Q: The target is a bacterial MmcQ/YjbR family DNA-binding protein.

Target sequence: MPRDIAGDLARLALSLPETQQRETWGEQTFRVQDKIFLTLSPDGALASLRTTMEQQTELIAMDPTSFSVAPYTGRFGWVLVHLATVDPDLVGEFVVAAWRRTAPRRVVASYERATVDGEDTGRVGRRRSL

Starting binder: SMKRYSPEEADRLADRIYRVREESDGDDEEEILDLDDAAFYLYWSGAYGSGEAFNMARRILMRILRRRAA

Predicted structure:
Amino acid sequence: MPRDIAGDLARLALSLPETQQRETWGEQTFRVQDKIFLTLSPDGALASLRTTMEQQTELIAMDPTSFSVAPYTGRFGWVLVHLATVDPDLVGEFVVAAWRRTAPRRVVASYERATVDGEDTGRVGRRRSL
Amino acid sequence: SMKRYSPEEADRLADRIYRVREESDGDDEEEILDLDDAAFYLYWSGAYGSGEAFNMARRILMRILRRRAA
């Protein structure tokens, strides 16, 4: 059975703080404070993902079958992703990175504190019950 | 009636969006993201034949230009 990578990315995006899904022109868009960081085509075959120009270049060099320059948005560092061929774990990492670059500083800081608090909790909690 | 914009009109609007973004102060993150959205509306205008999407892109750009002029 084919994996539902589009559905997996939608679930991942919606797990990120203050992310909302909104359909626009038949595409599913994922937004924080109404700013898009991920889109999915109606047939689930393509995604547009907000990256940096450096990330876009690296992704395309790494996997040119799966990643290409997005029309119009590509000059701003967006990448077009072919979901049938992409490594789903790789694209998932870049979904989180896109959200981080798009979300307001206060939202990202809260998310980053939860990550640091988990690490601090690990240090404080002393998992050394070896 | 349905208004559609030519690829040449879309490319001209795209060039304006790109120039405004290149001139943007890197500290104005909201304006940069708004210009990204304008570029998405242009993409959708071409992909789905939507004059409304084209007009959304133009409105975003004009709003930014008016804000800068103020």

A: All structures and changes in binding discussed here are computational predictions, not experimental observations.

Q: What does L35→Y/L42→Y do to the binder?

A: The predicted effect is strongly negative, so the starting design remains the incumbent. Originally L35 grazes target F76 and L42 rests against target Y72. Two tyrosines may crowd these rings, but the mutant cannot be placed reliably, and neither replacement can be singled out.

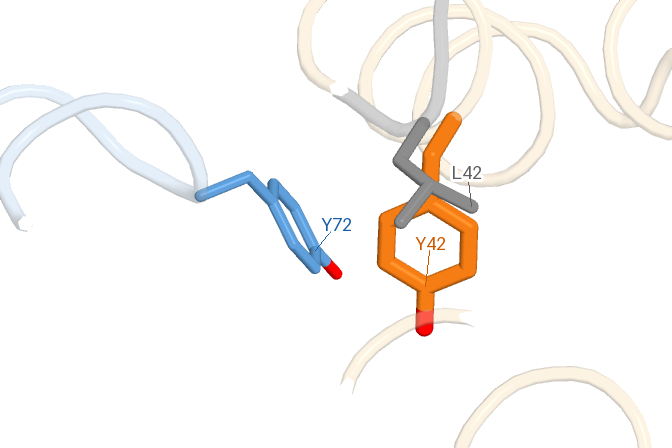
L42→Y beside target Y72, with the old side chain gray, the new one orange and the target blue. Dashes in these pictures mark polar contacts in a single prediction; the text goes by what most predictions agree on, which may be fewer bonds.

Q: What about Y18→E/Y43→K?

A: It ranks worse and is dropped. E18 gains a salt bridge to target R75 but lacks the tyrosine's packing and hydrogen bond with target Y72. K43 leaves target P71 for Y72 and pairs with target E27. The new charge pairs apparently fail to make up for the lost aromatic contacts.

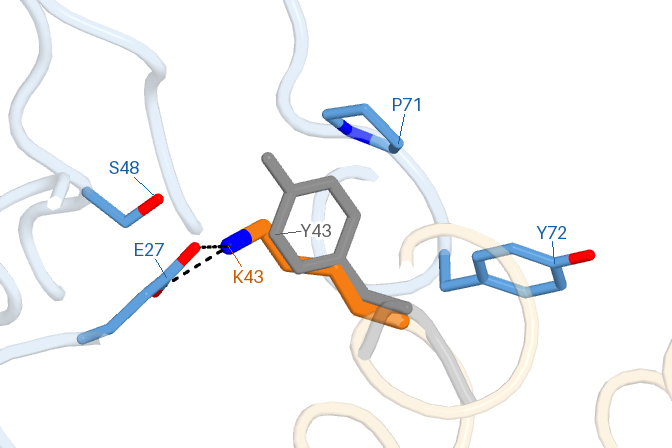
Y43→K with target E27, P71 and Y72.

Q: And R21→I?

A: This mutant also ranks worse. R21 lies against target F76, close to the like charge of target R50. Isoleucine would remove that repulsion, but with no dependable pose, the reason for the decline is unclear.

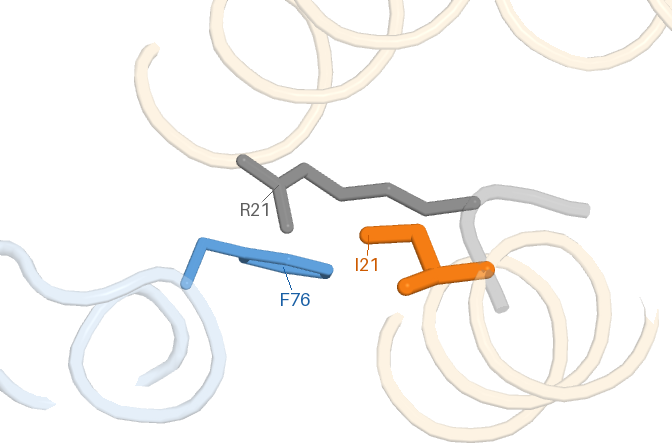
R21→I beside target F76.

Q: How does Y43→S fare?

A: The predicted effect is neutral, and the incumbent stays. Serine touches target Y72 instead of P71, while binder W44 loses its hydrogen bond to target E27. In this background, the ring seems dispensable.

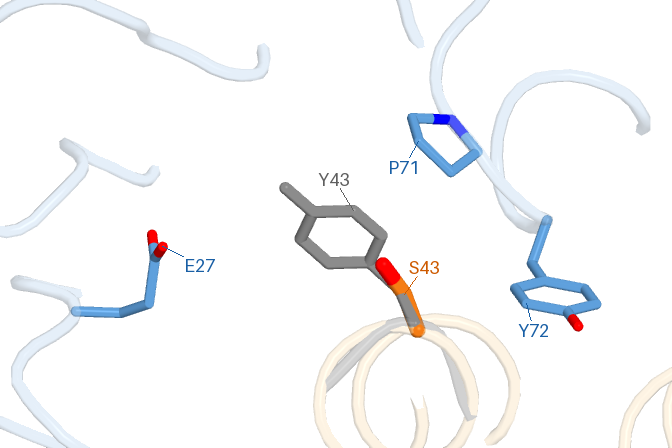
Y43→S with target E27, P71 and Y72.

Q: What happens with P7→R/D36→E/A39→S?

A: It ranks far better and becomes the incumbent. E36 keeps the salt bridge to target R50 and the packing against F76, and adds a hydrogen bond to target W78, plausibly through its longer reach. S39 sits against target T73 and F76 as alanine does, and position 7 stays peripheral. The close approach of binder R21 to target R50 also disappears. No single replacement can take the credit.

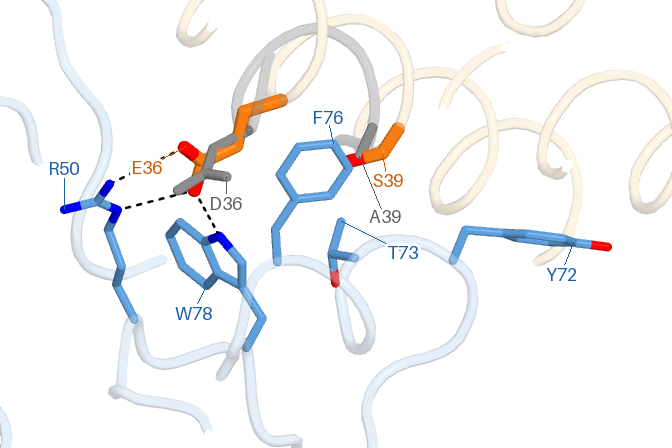
D36→E/A39→S with target R50, T73, F76 and W78.

Q: What does Y43→S do in this background?

A: Here the predicted effect is strongly negative, so Y43 stays. The ring now lies against target P71 and L80, whereas serine offers only a hydrogen bond to the P71 backbone. Binder Y18 and Y48 lose packing too. A replacement tolerated in one design can thus be costly in a close relative.

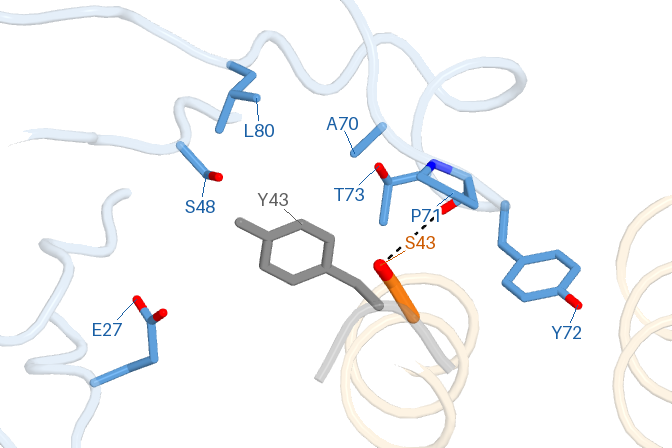
Y43→S with target P71 and L80.

Q: And Y43→I?

A: It ranks worse than the incumbent. Isoleucine contacts target P71, Y72 and T73 but misses L80, and binder Y18 and W44 each lose a hydrogen bond. A branched hydrophobic side chain seems only a partial substitute for the ring.

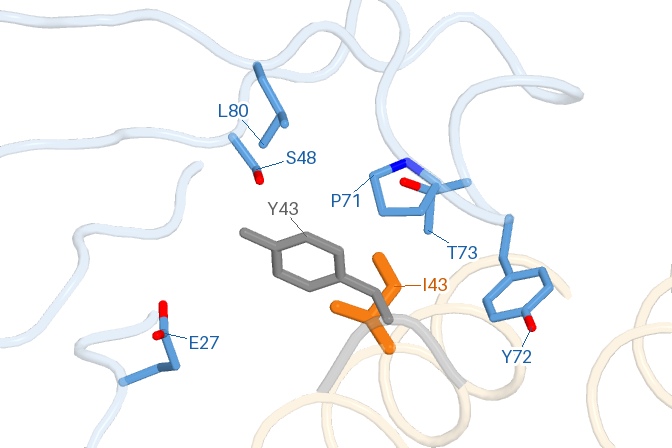
Y43→I with target P71, Y72, T73 and L80.

Q: What comes of A10→I/A53→V?

A: The mutant ranks far worse and is set aside. Position 10 still meets target Y72, but position 53 loses its steady contact with target W25, and the binder shifts. One or both sites may lack room for a branched side chain.

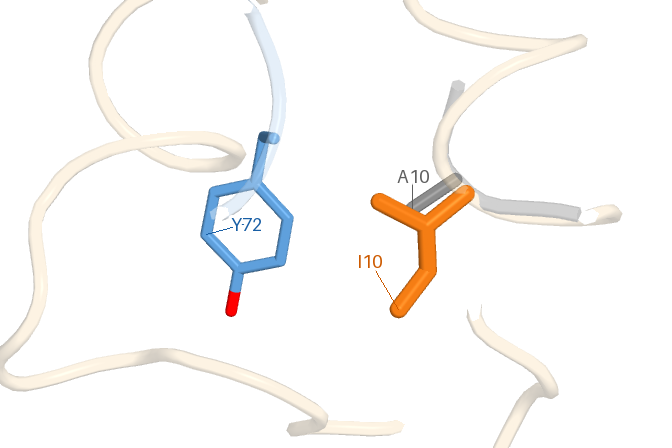
A10→I beside target Y72, with the old binder overlaid on the new pose.

Q: How about Y18→L/L42→P?

A: The predicted effect is large and negative. L18 still reaches target R75 and F76, but both positions lose target Y72 and the pose moves. Proline may also distort the binder's second helix, since it cannot donate a backbone hydrogen bond. Neither replacement is kept.

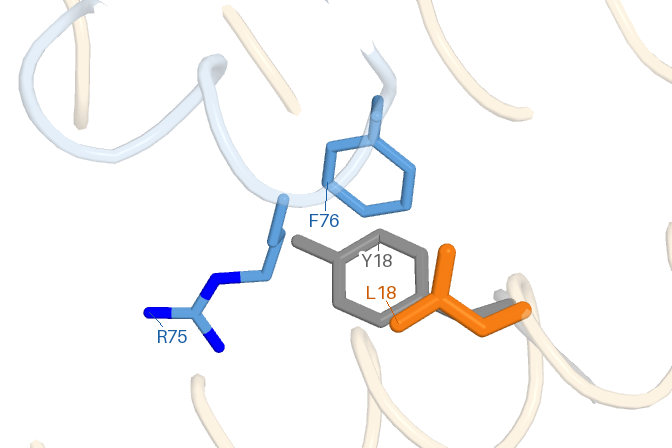
Y18→L with target R75 and F76, the old binder overlaid on the new pose.

Q: What does L42→F do?

A: It ranks far worse, so leucine stays. Phenylalanine still touches target Y72, but binder D11 and Y18 lose their hydrogen bonds to that residue. The bigger side chain probably disturbs the fit around it.

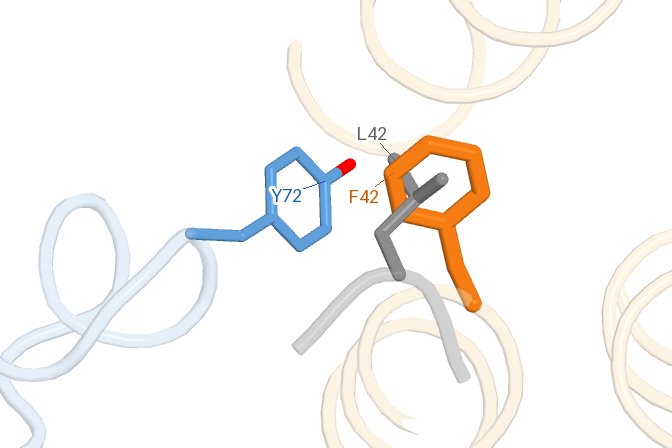
L42→F beside target Y72.

Q: And R21→Y/F40→M?

A: The predicted effect is positive, making this the incumbent. Y21 lies against target F76 as arginine does, but without a charge. M40 keeps target T39, T73 and W78 while giving up S48. Binder D15 and D34 gain salt bridges to target R75 and K35, respectively. Less positive charge near a basic surface may help, as may methionine's flexibility, but the two are not separated.

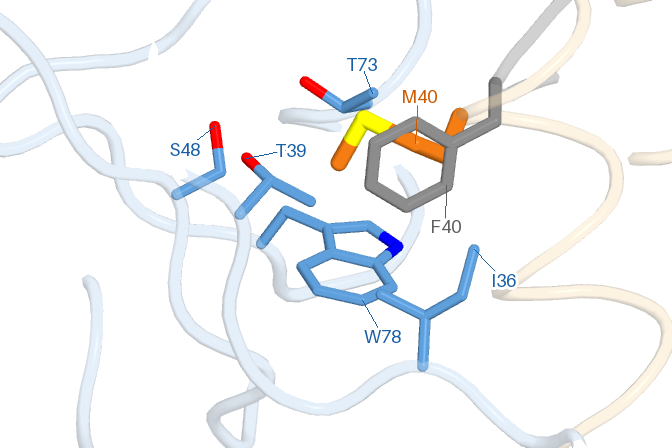
F40→M with target T39, S48, T73 and W78.

Q: How does D37→E compare?

A: It ranks about level, and D37 stays. Aspartate touches target I36, hydrogen bonds to its backbone and pairs with target R50, whereas glutamate merely brushes target R31. The contacts do not explain why that loss costs so little.

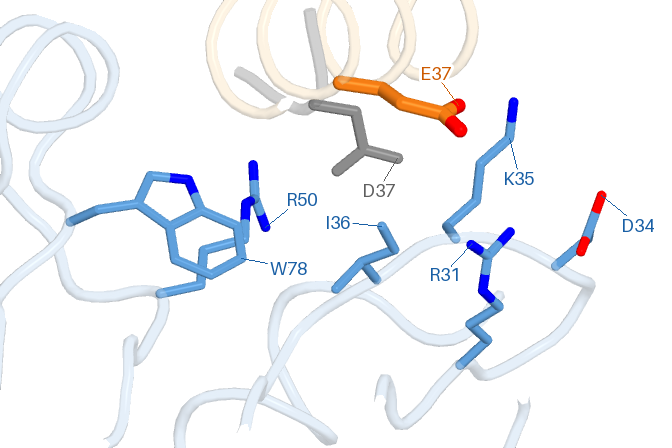
D37→E with target R31, I36 and R50.

Q: What about A10→Y/L33→V/Y48→M?

A: The predicted effect is negative, and the incumbent holds. Y10 makes less contact with target Y72 than alanine does. The shorter V33 keeps a backbone hydrogen bond to target R50 but loses the packing against K35, R50 and T102. M48 retains target W25 but has no hydroxyl for target E27. Any of these losses could contribute.

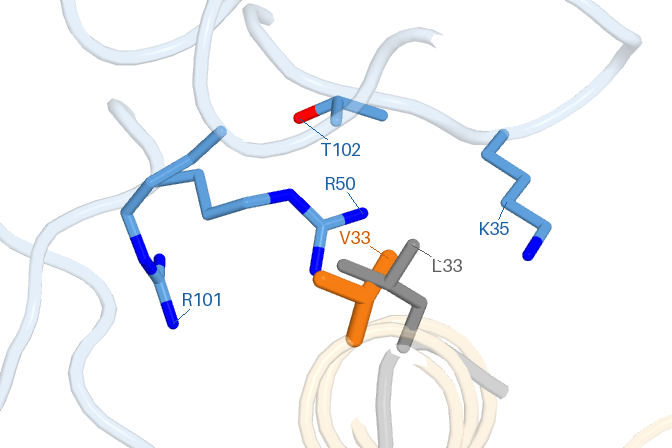
L33→V with target K35, R50 and T102.

Q: What happens with E36→L/Y48→K?

A: It ranks far worse and is discarded. In the incumbent, E36 pairs with target R50 and R101, and Y48 meets target W25 and E27. Leucine cannot form those salt bridges and lysine lacks the ring, but this explanation is tentative because the mutant has no reliable pose.

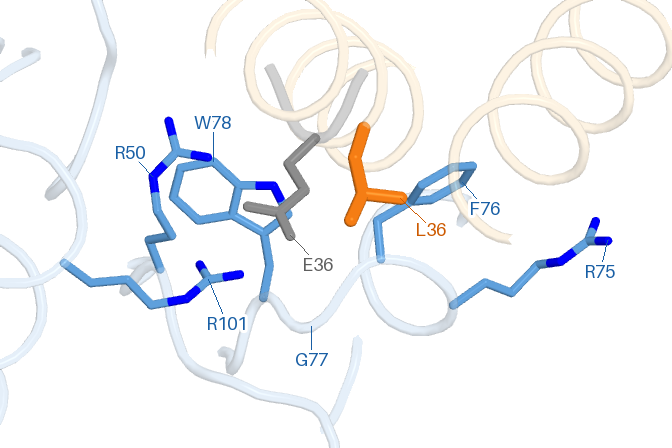
E36→L with target R50, W78 and R101, the mutant overlaid on the earlier pose.

Q: And E29→V/Y43→S?

A: A strongly negative predicted effect leaves the incumbent in place. Valine removes the charge that pairs with target R105, and serine removes the ring lying along target A70, P71 and T73. The new pose is uncertain. Since Y43→S alone is costly in the previous incumbent, this says little about E29.

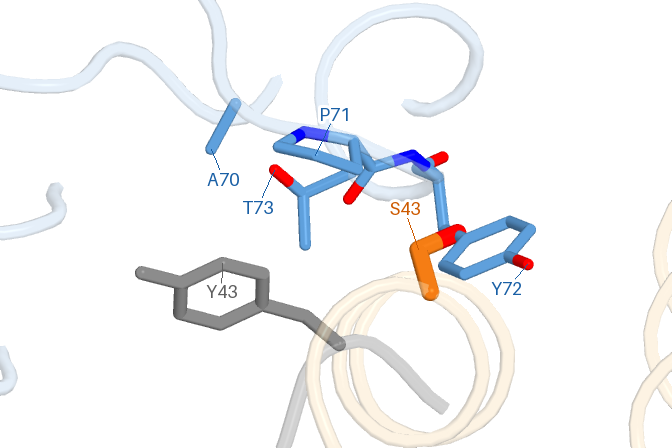
Y43→S with target A70, P71 and T73, the mutant overlaid on the earlier pose.

Q: How does Y21→I fare?

A: The ranking is essentially unchanged, and Y21 stays. Both side chains rest against target F76, so a ring seems unnecessary here. Yet isoleucine ranks worse than arginine in the starting design, which suggests that context matters at this position too.

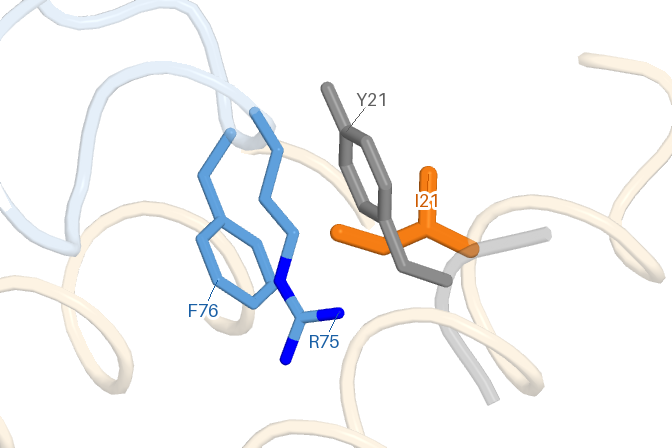
Y21→I with target R75 and F76.

Q: What does L35→I/S39→G do?

A: The predicted effect is neutral, and neither is kept. I35 makes fuller contact with target F76 than leucine does, while G39 loses serine's hydrogen bond to target W78 and most of its packing. The changes may offset each other, or both may matter little.

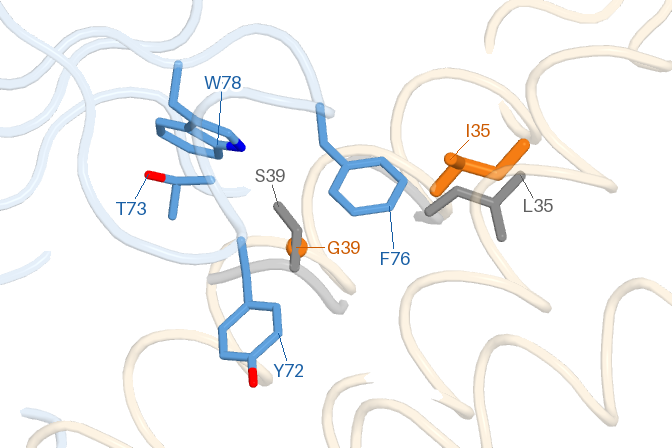
L35→I/S39→G with target T73, F76 and W78.

Q: And G26→P?

A: It ranks better and becomes the incumbent. Neither residue makes steady contact with the target from this loop, and binder E36 loses its packing against target F76, so contacts do not explain the gain. Proline may stiffen the link between the first two helices.

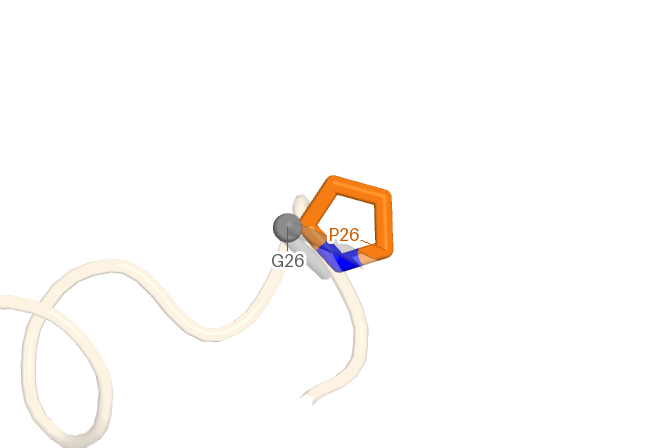
G26→P in the binder, with no target residue close enough to show.

Q: Which design is best overall?

A: The one carrying P7→R/R21→Y/G26→P/D36→E/A39→S/F40→M, which ranks far better than the start and has a confidently predicted interface.

Final binder: SMKRYSREEADRLADRIYRVYEESDPDDEEEILDLEDASMYLYWSGAYGSGEAFNMARRILMRILRRRAA

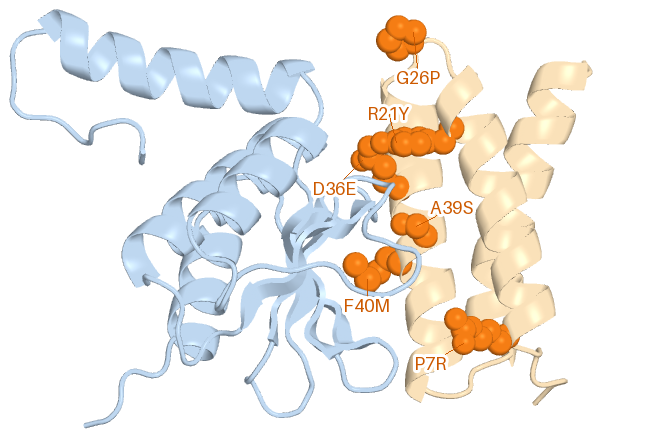
The final complex, with the target pale blue, the binder pale orange and the replaced side chains as orange spheres.

Q: What does this target want from a binder?

A: The predictions favor acidic side chains facing its basic residues: binder E36 against target R50 and R101, with binder D15 at target R75 and binder E30 and D34 at target K35.

They also favor hydrophobic cover for its rings and nearby surfaces. Binder I17, Y18 and a tyrosine or isoleucine at 21 cover target F76, while binder L42 meets target Y72. Binder M40 lies against target W78, and a tyrosine at binder position 43 follows the target's P71 loop. Binder W44 and Y48 combine packing against target W25 with hydrogen bonds to target E27. Away from the interface, proline suits loop position 26.

The predictions argue against a ring at binder position 42 and, in the improved designs, a smaller residue at 43. Less certainly, because those replacements come in combinations, they disfavor enlarging A10 and A53, shortening L33, putting proline at 42, or removing the charge of E36 or the rings of Y18 and Y48.